# Designing a minibinder against VapC

Target, the ribonuclease VapC from Actinomycetes: MIALDTNVLSELFTPVPHPDVVAWRRAHLGETVITAVTKAEILYGIEKLPEGRRRRRFEVVIRETFAAHTPSAVLPFDDAAAAEYARIVAHRESIGRPISVPDAQIAAICASQDVPLATRNVRDFEETGIVVLDPFVGQGST

Starting binder, 93 residues: SVKELFKFIRKKAREETGGRESEEFEELLELIEKKALGESLDKEVIDEIIDEGVDEFYDERGIDKELSPEYFMRKEFLKDVYEEYADEVRAQQ

Co-folded model of the target and the binder:
């Protein structure tokens, strides 16, 4: 299972998404999840949209997308994640590279579940102890 | 006309993506535009053509529709832009 960050998931909510992200997602169908923090960020983005056709469009797309997923596809911030959060934040502070609260919560959830994170912002998750993948840089290399 | 509608759709897609080009998206639009030729531009007819065209596009390529968020976005985007186009046409009368 691979957790999608907000920036990866948001890219898929456009009519013309980045070709590498689309190809990556299609290669991992049925293997992707999101954190509750990512879900909160997506829903917040919609709540900020003015009433209109565009807002209603995203409301439909989000409803249909999440209806295709089970409740287990949204990873919670629970007791195990809280322990990982404390370790991640303390470590990042000790090396002079503080991490934002949302990113620390995402990393903590992923660490507690032993799940890689797909994100464009690989640098933001350095020194968190999680595996990070960047779908925007094409299909894995050699 | 169908030609004018799809010109408007391409314009709106460029605006929402900052000018991003996609061969896949253009192939999708060409398929749907071809299906729309000679048909009524009534909302019910166009909505059905959009649904059928997007479904055909994904089916031909073997892409899972329900697990592909852009599949839903593409249907809703096209229907949304059609309604915007229809509103603009009425405003010119």
């Amino acid at each position: 299972m691979i957790a999608l960050d907000t920036n990866v998931l948001s890219e898929l909510f456009t009519p013309v998404p980045h070709p590498d992200v689309v190809a990556w997602r299609r290669a991992h169908l049925g293997e992707t999840v999101i954190t509750a923090v990512t879900k909160a960020e997506i829903l917040y983005g919609i709540e900020k949209l003015p009433e209109g056709r565009r807002r209603r469009r995203f409301e439909v797309v989000i409803r249909e997308t999440f209806a295709a997923h089970t409740p287990s596809a949204v990873l919670p911030f629970d007791d195990a994640a809280a322990a990982e959060y404390a370790r991640i934040v303390a470590h990042r502070e000790s090396i002079g590279r503080p991490i934002s609260v949302p990113d620390a919560q995402i990393a903590a959830i992923c660490a507690s579940q032993d799940v890689p994170l797909a994100t464009r912002n690989v640098r933001d998750f350095e020194e968190t102890g999680i595996v990070v993948l960047d779908p925007f840089v094409g299909q894995g290399s050699t | 006309s169908v030609k004018e509608l799809f010109k408007f759709i391409r314009k709106k897609a460029r605006e929402e993506t900052g000018g991003r080009e996609s061969e896949e998206f253009e192939e999708l639009l060409e398929l749907i535009e071809k299906k729309a030729l000679g048909e009524s531009l009534d909302k019910e007819v166009i909505d059905e053509i959009i649904d059928e065209g997007v479904d055909e596009f994904y089916d031909e390529r073997g892409i899972d529709k329900e697990l592909s968020p852009e599949y839903f976005m593409r249907k809703e985007f096209l229907k949304d832009v059609y309604e915007e186009y229809a509103d603009e046409v009425r405003a010119q009368q």

The site includes a target loop, T14 to H18, and nearby helices bearing nonpolar residues (L12, F13, V60, V61) and arginines (R25, R26, R53, R54, R57). The binder meets it with helices 1, 2 and 4 and adjoining loops. All structures and binding effects here are computed estimates that only experiments could confirm.

Each round mutates the incumbent, meaning the best binder so far.

## Around the target's V16 and L29

Q: Would the F25→I variant be preferred over the incumbent for engaging the target?

A: No, the incumbent is predicted to bind better. F25, in binder helix 2, rests on the target's P15 and V16. The variant cannot be placed reliably, but a smaller, branched side chain may cover this nonpolar patch less well than a flat ring.

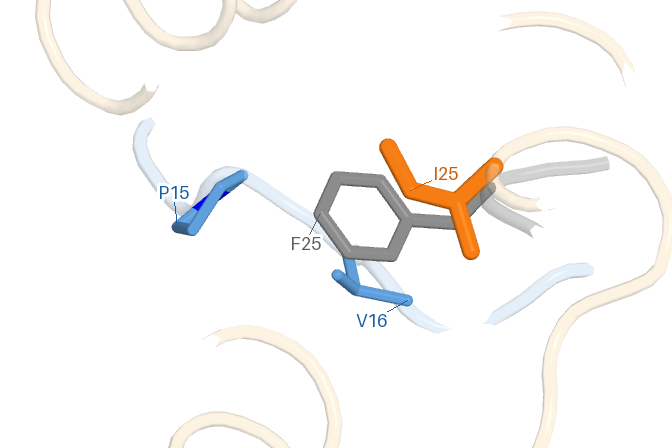
F25→I near the target's P15 and V16, with the old side chain gray, the new one orange and target residues blue. The close-ups each come from a single predicted structure, whose polar contacts are dashed; some don't hold up in repeat predictions, and the text doesn't count them.

Q: What is the binding consequence of T17→S + L67→Q?

A: Enhanced predicted binding, making this the new incumbent. In helix 1, S17 keeps threonine's contact with target V16 and adds a hydrogen bond to its backbone. In the loop before helix 4, Q67 retains the backbone hydrogen bond to target R25, touches L29 and bonds to the G30 backbone. Either mutation, or both, could be responsible.

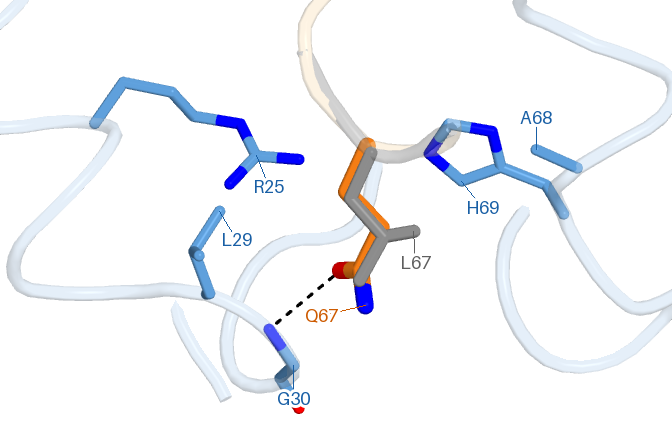
L67→Q with the target's R25, L29 and G30.

Q: Will S22→T let the binder engage the target more strongly?

A: Yes, more strongly in the model, and it is carried forward. This loop serine only grazes target V16, whereas threonine sits against it, probably thanks to its extra methyl group. The gain comes despite binder E24 losing its salt bridge to target R26.

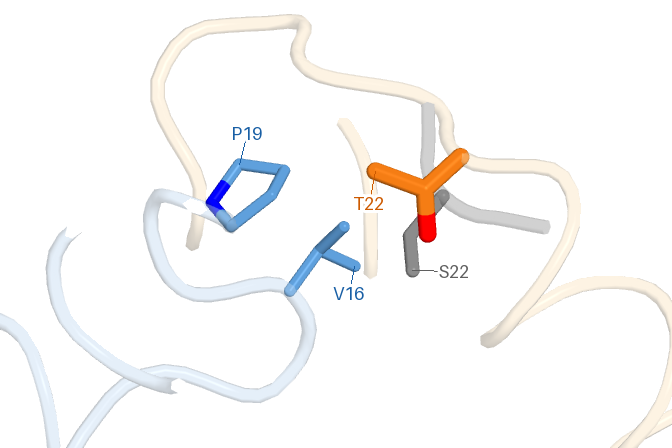
S22→T beside the target's V16 and P19.

## The front half of helix 4

Q: Does F72→H + R74→D leave binding increased, decreased or unchanged?

A: Sharply decreased, by prediction, with no dependable bound structure. In the incumbent, F72 lies against target E64 and R74 hydrogen-bonds to the target's P15 backbone. Histidine is more polar, and aspartate is short and cannot donate that bond, but their effects cannot be separated.

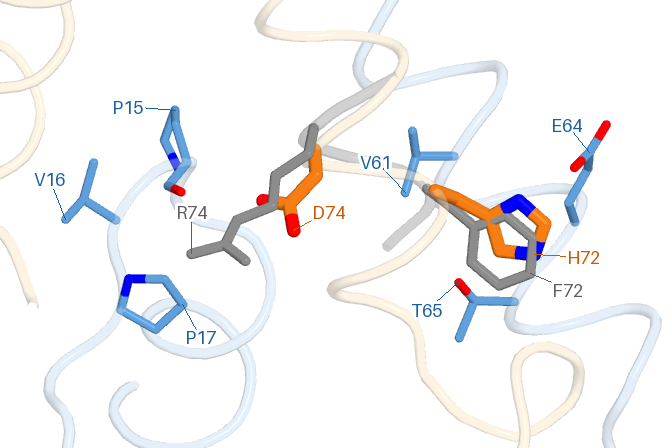
F72→H + R74→D with the target's P15, V61 and E64.

Q: Would the E70→F variant bind less well than the incumbent?

A: Yes, it is expected to bind less well. E70 contacts target P17, forms a salt bridge with R26 and shares a backbone hydrogen bond with L12. Phenylalanine touches the target's L12, P17 and V22 but makes neither polar link, and binder Q67 and P69 lose contacts too. The added packing apparently falls short of compensating.

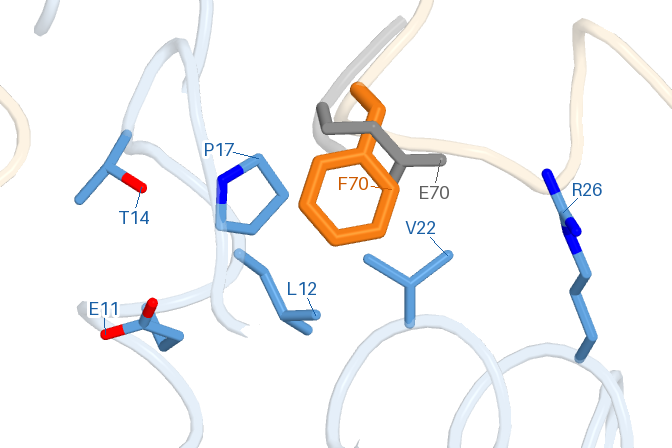
E70→F among the target's L12, P17, V22 and R26.

Q: Relative to the incumbent, is the F77→L variant a tighter or a looser binder?

A: Looser, as modelled. Both side chains reach the target's P15 and R57 from the middle of helix 4, so the contacts do not explain the result. An aromatic face may simply suit proline and arginine better.

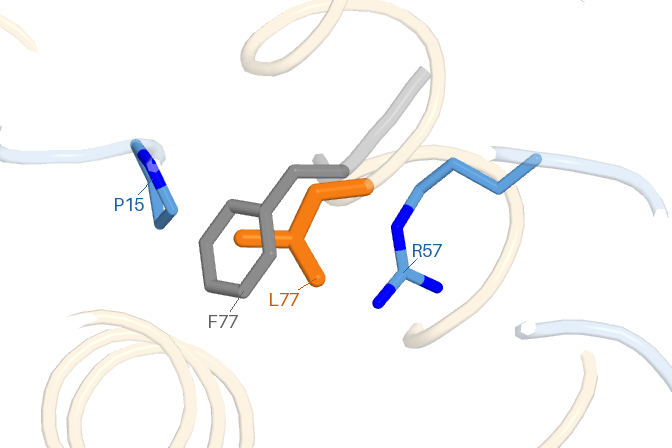
F77→L next to the target's P15 and R57.

Q: Would the F72→Y variant be preferred over the incumbent?

A: No; neither is predicted to bind better, so F72 stays. Tyrosine keeps the contact with target E64 and adds V61 and T65. Its hydroxyl seems to be accommodated, but the wider contact brings no evident benefit.

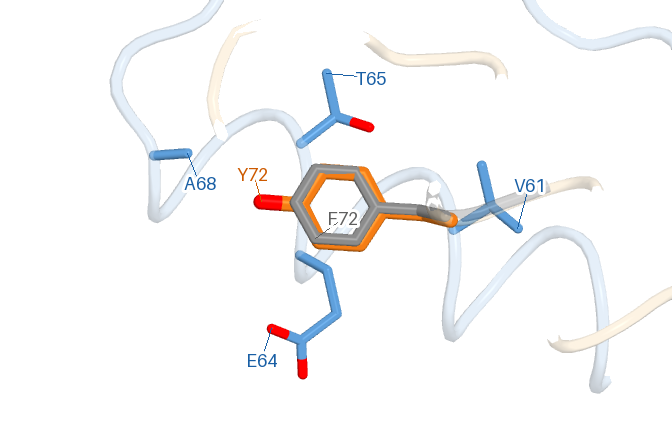
F72→Y against the target's V61, E64 and T65.

## The loops and the target's L12 region

Q: What does R20→K + E76→D mean for binding?

A: Greatly reduced predicted binding, and the complex cannot be modelled with confidence. The binder's loop residue R20 forms a salt bridge with target E11, bonds to the V16 backbone and lies along V16, P17 and H18. E76, in helix 4, touches the target's R57, V60 and V61. Both charges are preserved, so reach or hydrogen-bonding geometry probably matters at one position or both.

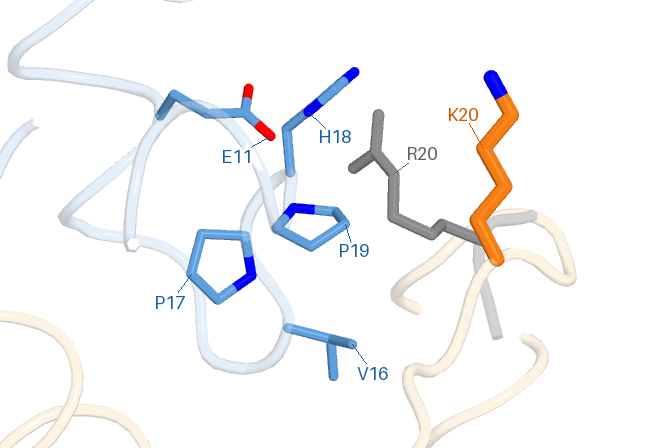
R20→K with the target's E11, V16, P17 and H18.

Q: Will S68→L + P69→V let the binder engage the target more strongly?

A: No, less strongly in the prediction. Loop residue S68 hardly meets target R26, while leucine contacts R26 and L29. At the start of helix 4, valine keeps proline's contacts with the target's L12, F13 and T65. However, binder Q67 and E70 lose their hydrogen bonds to target R25 and L12, suggesting that this turn has shifted.

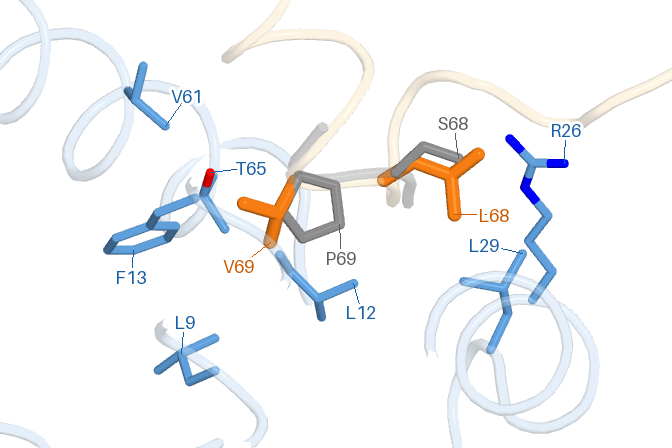
S68→L + P69→V near the target's L12, F13, R26, L29 and T65.

Q: Is binding increased, decreased or unchanged by E70→W?

A: Increased, according to the model, and this variant becomes the incumbent. Like phenylalanine, tryptophan gives up glutamate's links to target R26 and the L12 backbone and touches L12, P17 and V22. It also reaches the target's E11 and R25 and hydrogen-bonds to the E11 backbone. A larger ring with an NH donor plausibly makes the difference.

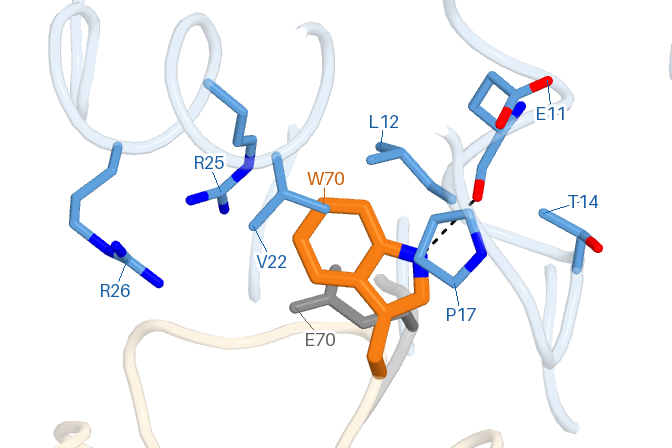
E70→W among the target's E11, L12, P17, V22 and R25.

Q: Would the P69→V variant bind less well than the incumbent?

A: Yes, far less well by prediction. P69 now touches the target's L12 and H69, and valine keeps only L12. Farther away, binder S17 loses its hydrogen bond to target V16, and binder E76 leaves target V61. Proline's rigid ring may set how helix 4 is seated.

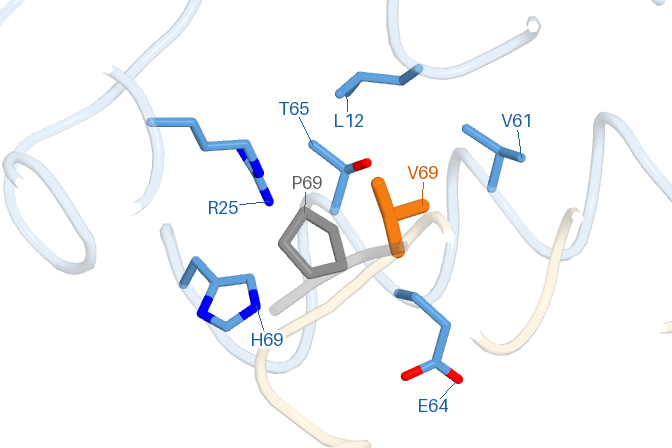
P69→V with the target's L12 and H69.

Q: Is the S68→L variant a tighter or a looser binder than the incumbent?

A: Much looser, as computed. Serine only brushes target H69. Leucine contacts target L29, but binder Q67 loses that same partner and binder T22 leaves target P19. The bulkier side chain may rearrange the loop, trading contacts more than adding them.

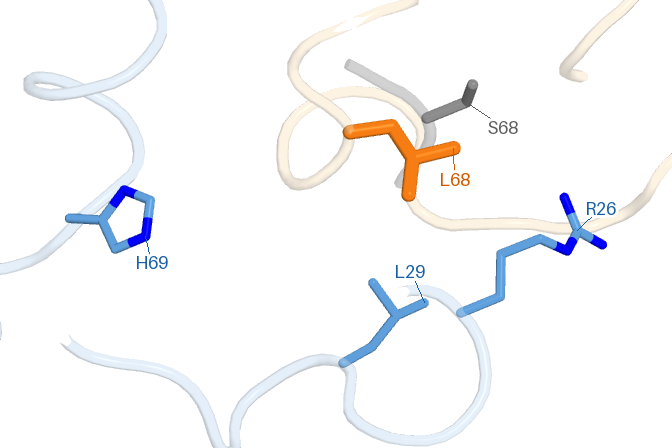
S68→L near the target's R26, L29 and H69.

## Along the length of helix 4

Q: Would the D87→E variant be preferred over the incumbent?

A: No; their predicted binding is about equal, and D87 remains. Near the far end of helix 4, either acid forms a salt bridge with target R53. The flexible arginine can presumably accommodate both lengths.

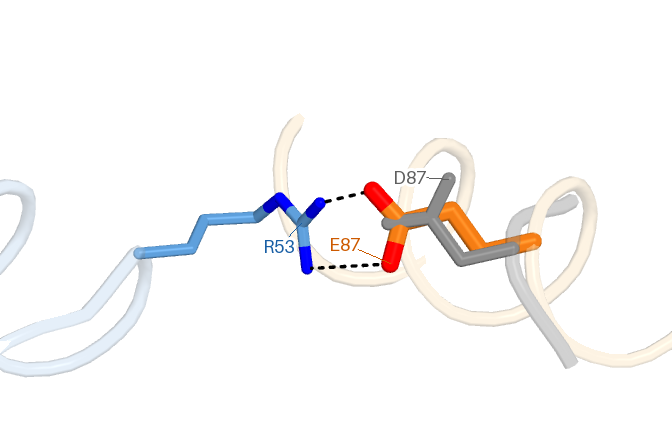
D87→E beside the target's R53.

Q: What is the binding consequence of S68→L + P69→V now that W70 is present?

A: Greatly reduced binding in the model. L68 scarcely reaches target A68, and V69 touches the target's L12, F13 and T65 but loses H69. Binder W70 also loses its packing and hydrogen bond with target E11. Each mutation is unfavorable alone, and combining them offers no rescue.

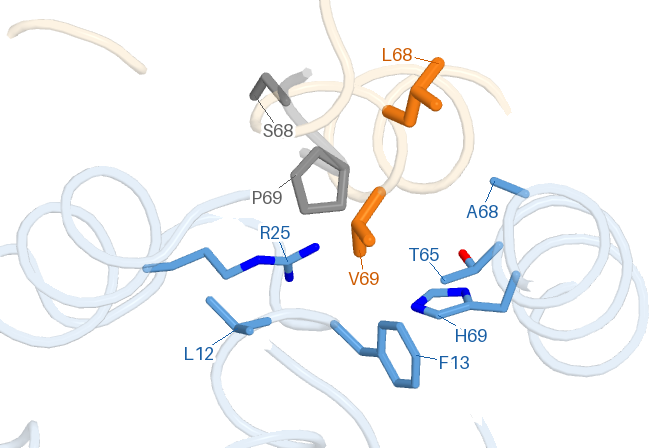
S68→L + P69→V with the target's L12, F13, T65, A68 and H69.

Q: Will R14→K + P69→V let the binder engage the target more strongly?

A: No, it is expected to bind far less strongly. Position 14, in helix 1, makes no lasting target contact as either residue. V69 keeps target L12 and exchanges H69 for T65, while binder D80 loses its salt bridge to target R53. P69→V alone causes a large drop, so little can be concluded about the lysine.

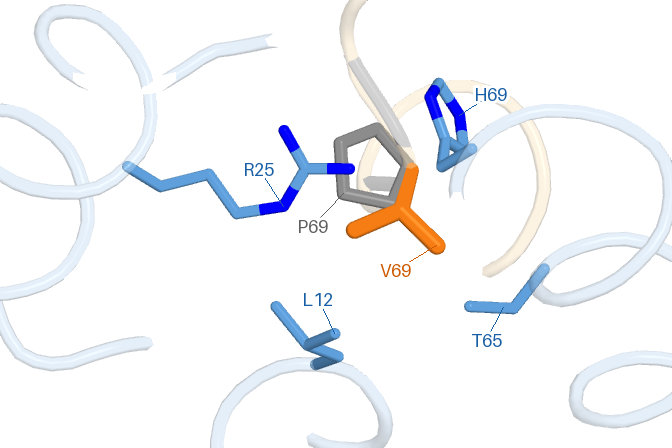
P69→V near the target's L12, T65 and H69.

Q: Does F77→D leave binding increased, decreased or unchanged?

A: Steeply decreased, by prediction, and the variant's position on the target is uncertain. F77 covers target P15, a nonpolar surface poorly suited to a short, charged side chain. Together with the leucine result, this suggests the position needs a broad hydrophobic ring, even with target R57 nearby.

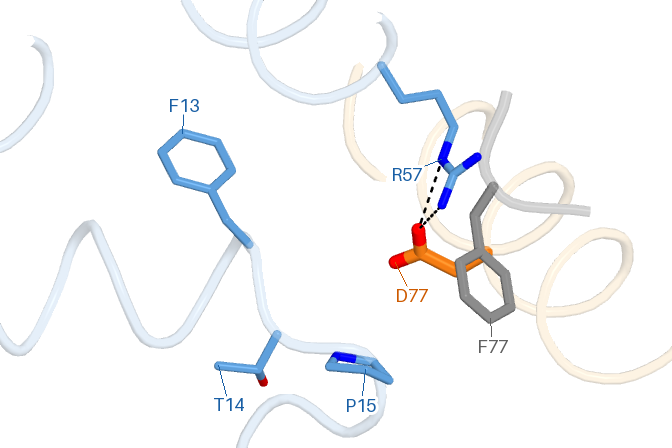
F77→D with the target's P15 and R57.

Q: Would the P69→V + F72→Y variant bind less well than the incumbent?

A: Yes, much less well as modelled. V69 again exchanges target H69 for T65. F72 spans the target's V60, V61 and E64, but tyrosine retains only E64. The valine could account for the drop by itself, leaving tyrosine's share unresolved.

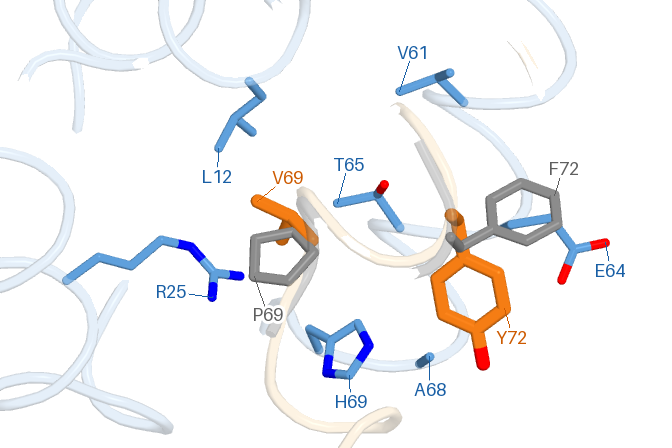
P69→V + F72→Y with the target's L12, V61, E64, T65 and H69.

Q: With F72→Y alone, is the variant a tighter or a looser binder than the incumbent?

A: Looser, in the prediction. Tyrosine keeps target V60 but loses V61 and E64, and binder P69 parts from target H69. This mutation was neutral before W70 arrived, so tryptophan may seat the helix in a way that leaves less room for a hydroxyl.

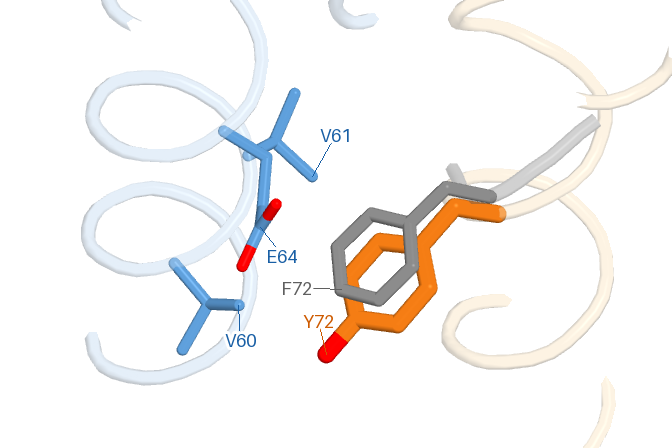
F72→Y against the target's V60, V61 and E64.

## The whole interface

The best design carries T17→S + S22→T + L67→Q + E70→W. It is predicted to bind far better than the starting binder, with a confidently modelled interface.

Final binder: SVKELFKFIRKKAREESGGRETEEFEELLELIEKKALGESLDKEVIDEIIDEGVDEFYDERGIDKEQSPWYFMRKEFLKDVYEEYADEVRAQQ

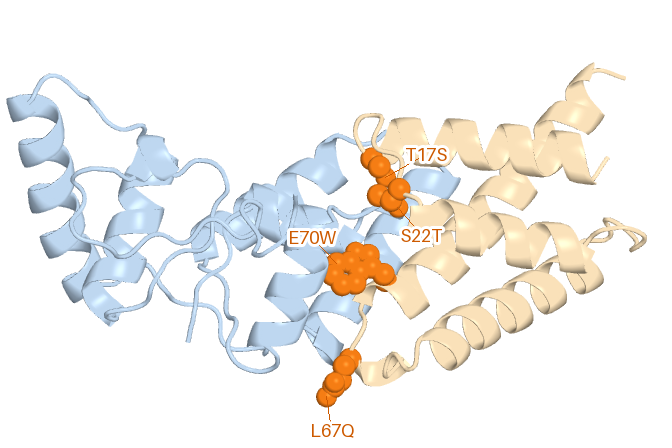
The final complex, with the target pale blue, the binder pale orange and side chains that differ from the start as orange spheres.

The predictions favor a binder that surrounds the target's P15 and V16 with aromatic rings at 25 and 77 and threonine at 22. Binder S17 and R20 hydrogen-bond to this target loop, and R74 does so from helix 4, while Q67 touches target L29. Those four were tested only in paired mutations, so their individual worth is uncertain.

At the start of helix 4, the models prefer a small serine at 68, proline at 69, tryptophan at 70 to pack around target L12 and bond to the E11 backbone, and phenylalanine at 72 against the target's valines. Binder acids E16, D80 and D87 pair with the arginine patch of target R53, R54 and R57, and either acid serves at 87.

The predictions argue against replacing the rings at 25 and 77 with aliphatic side chains, putting an acid at 77, leucine at 68, valine at 69 or phenylalanine at 70, and using tyrosine at 72 alongside W70.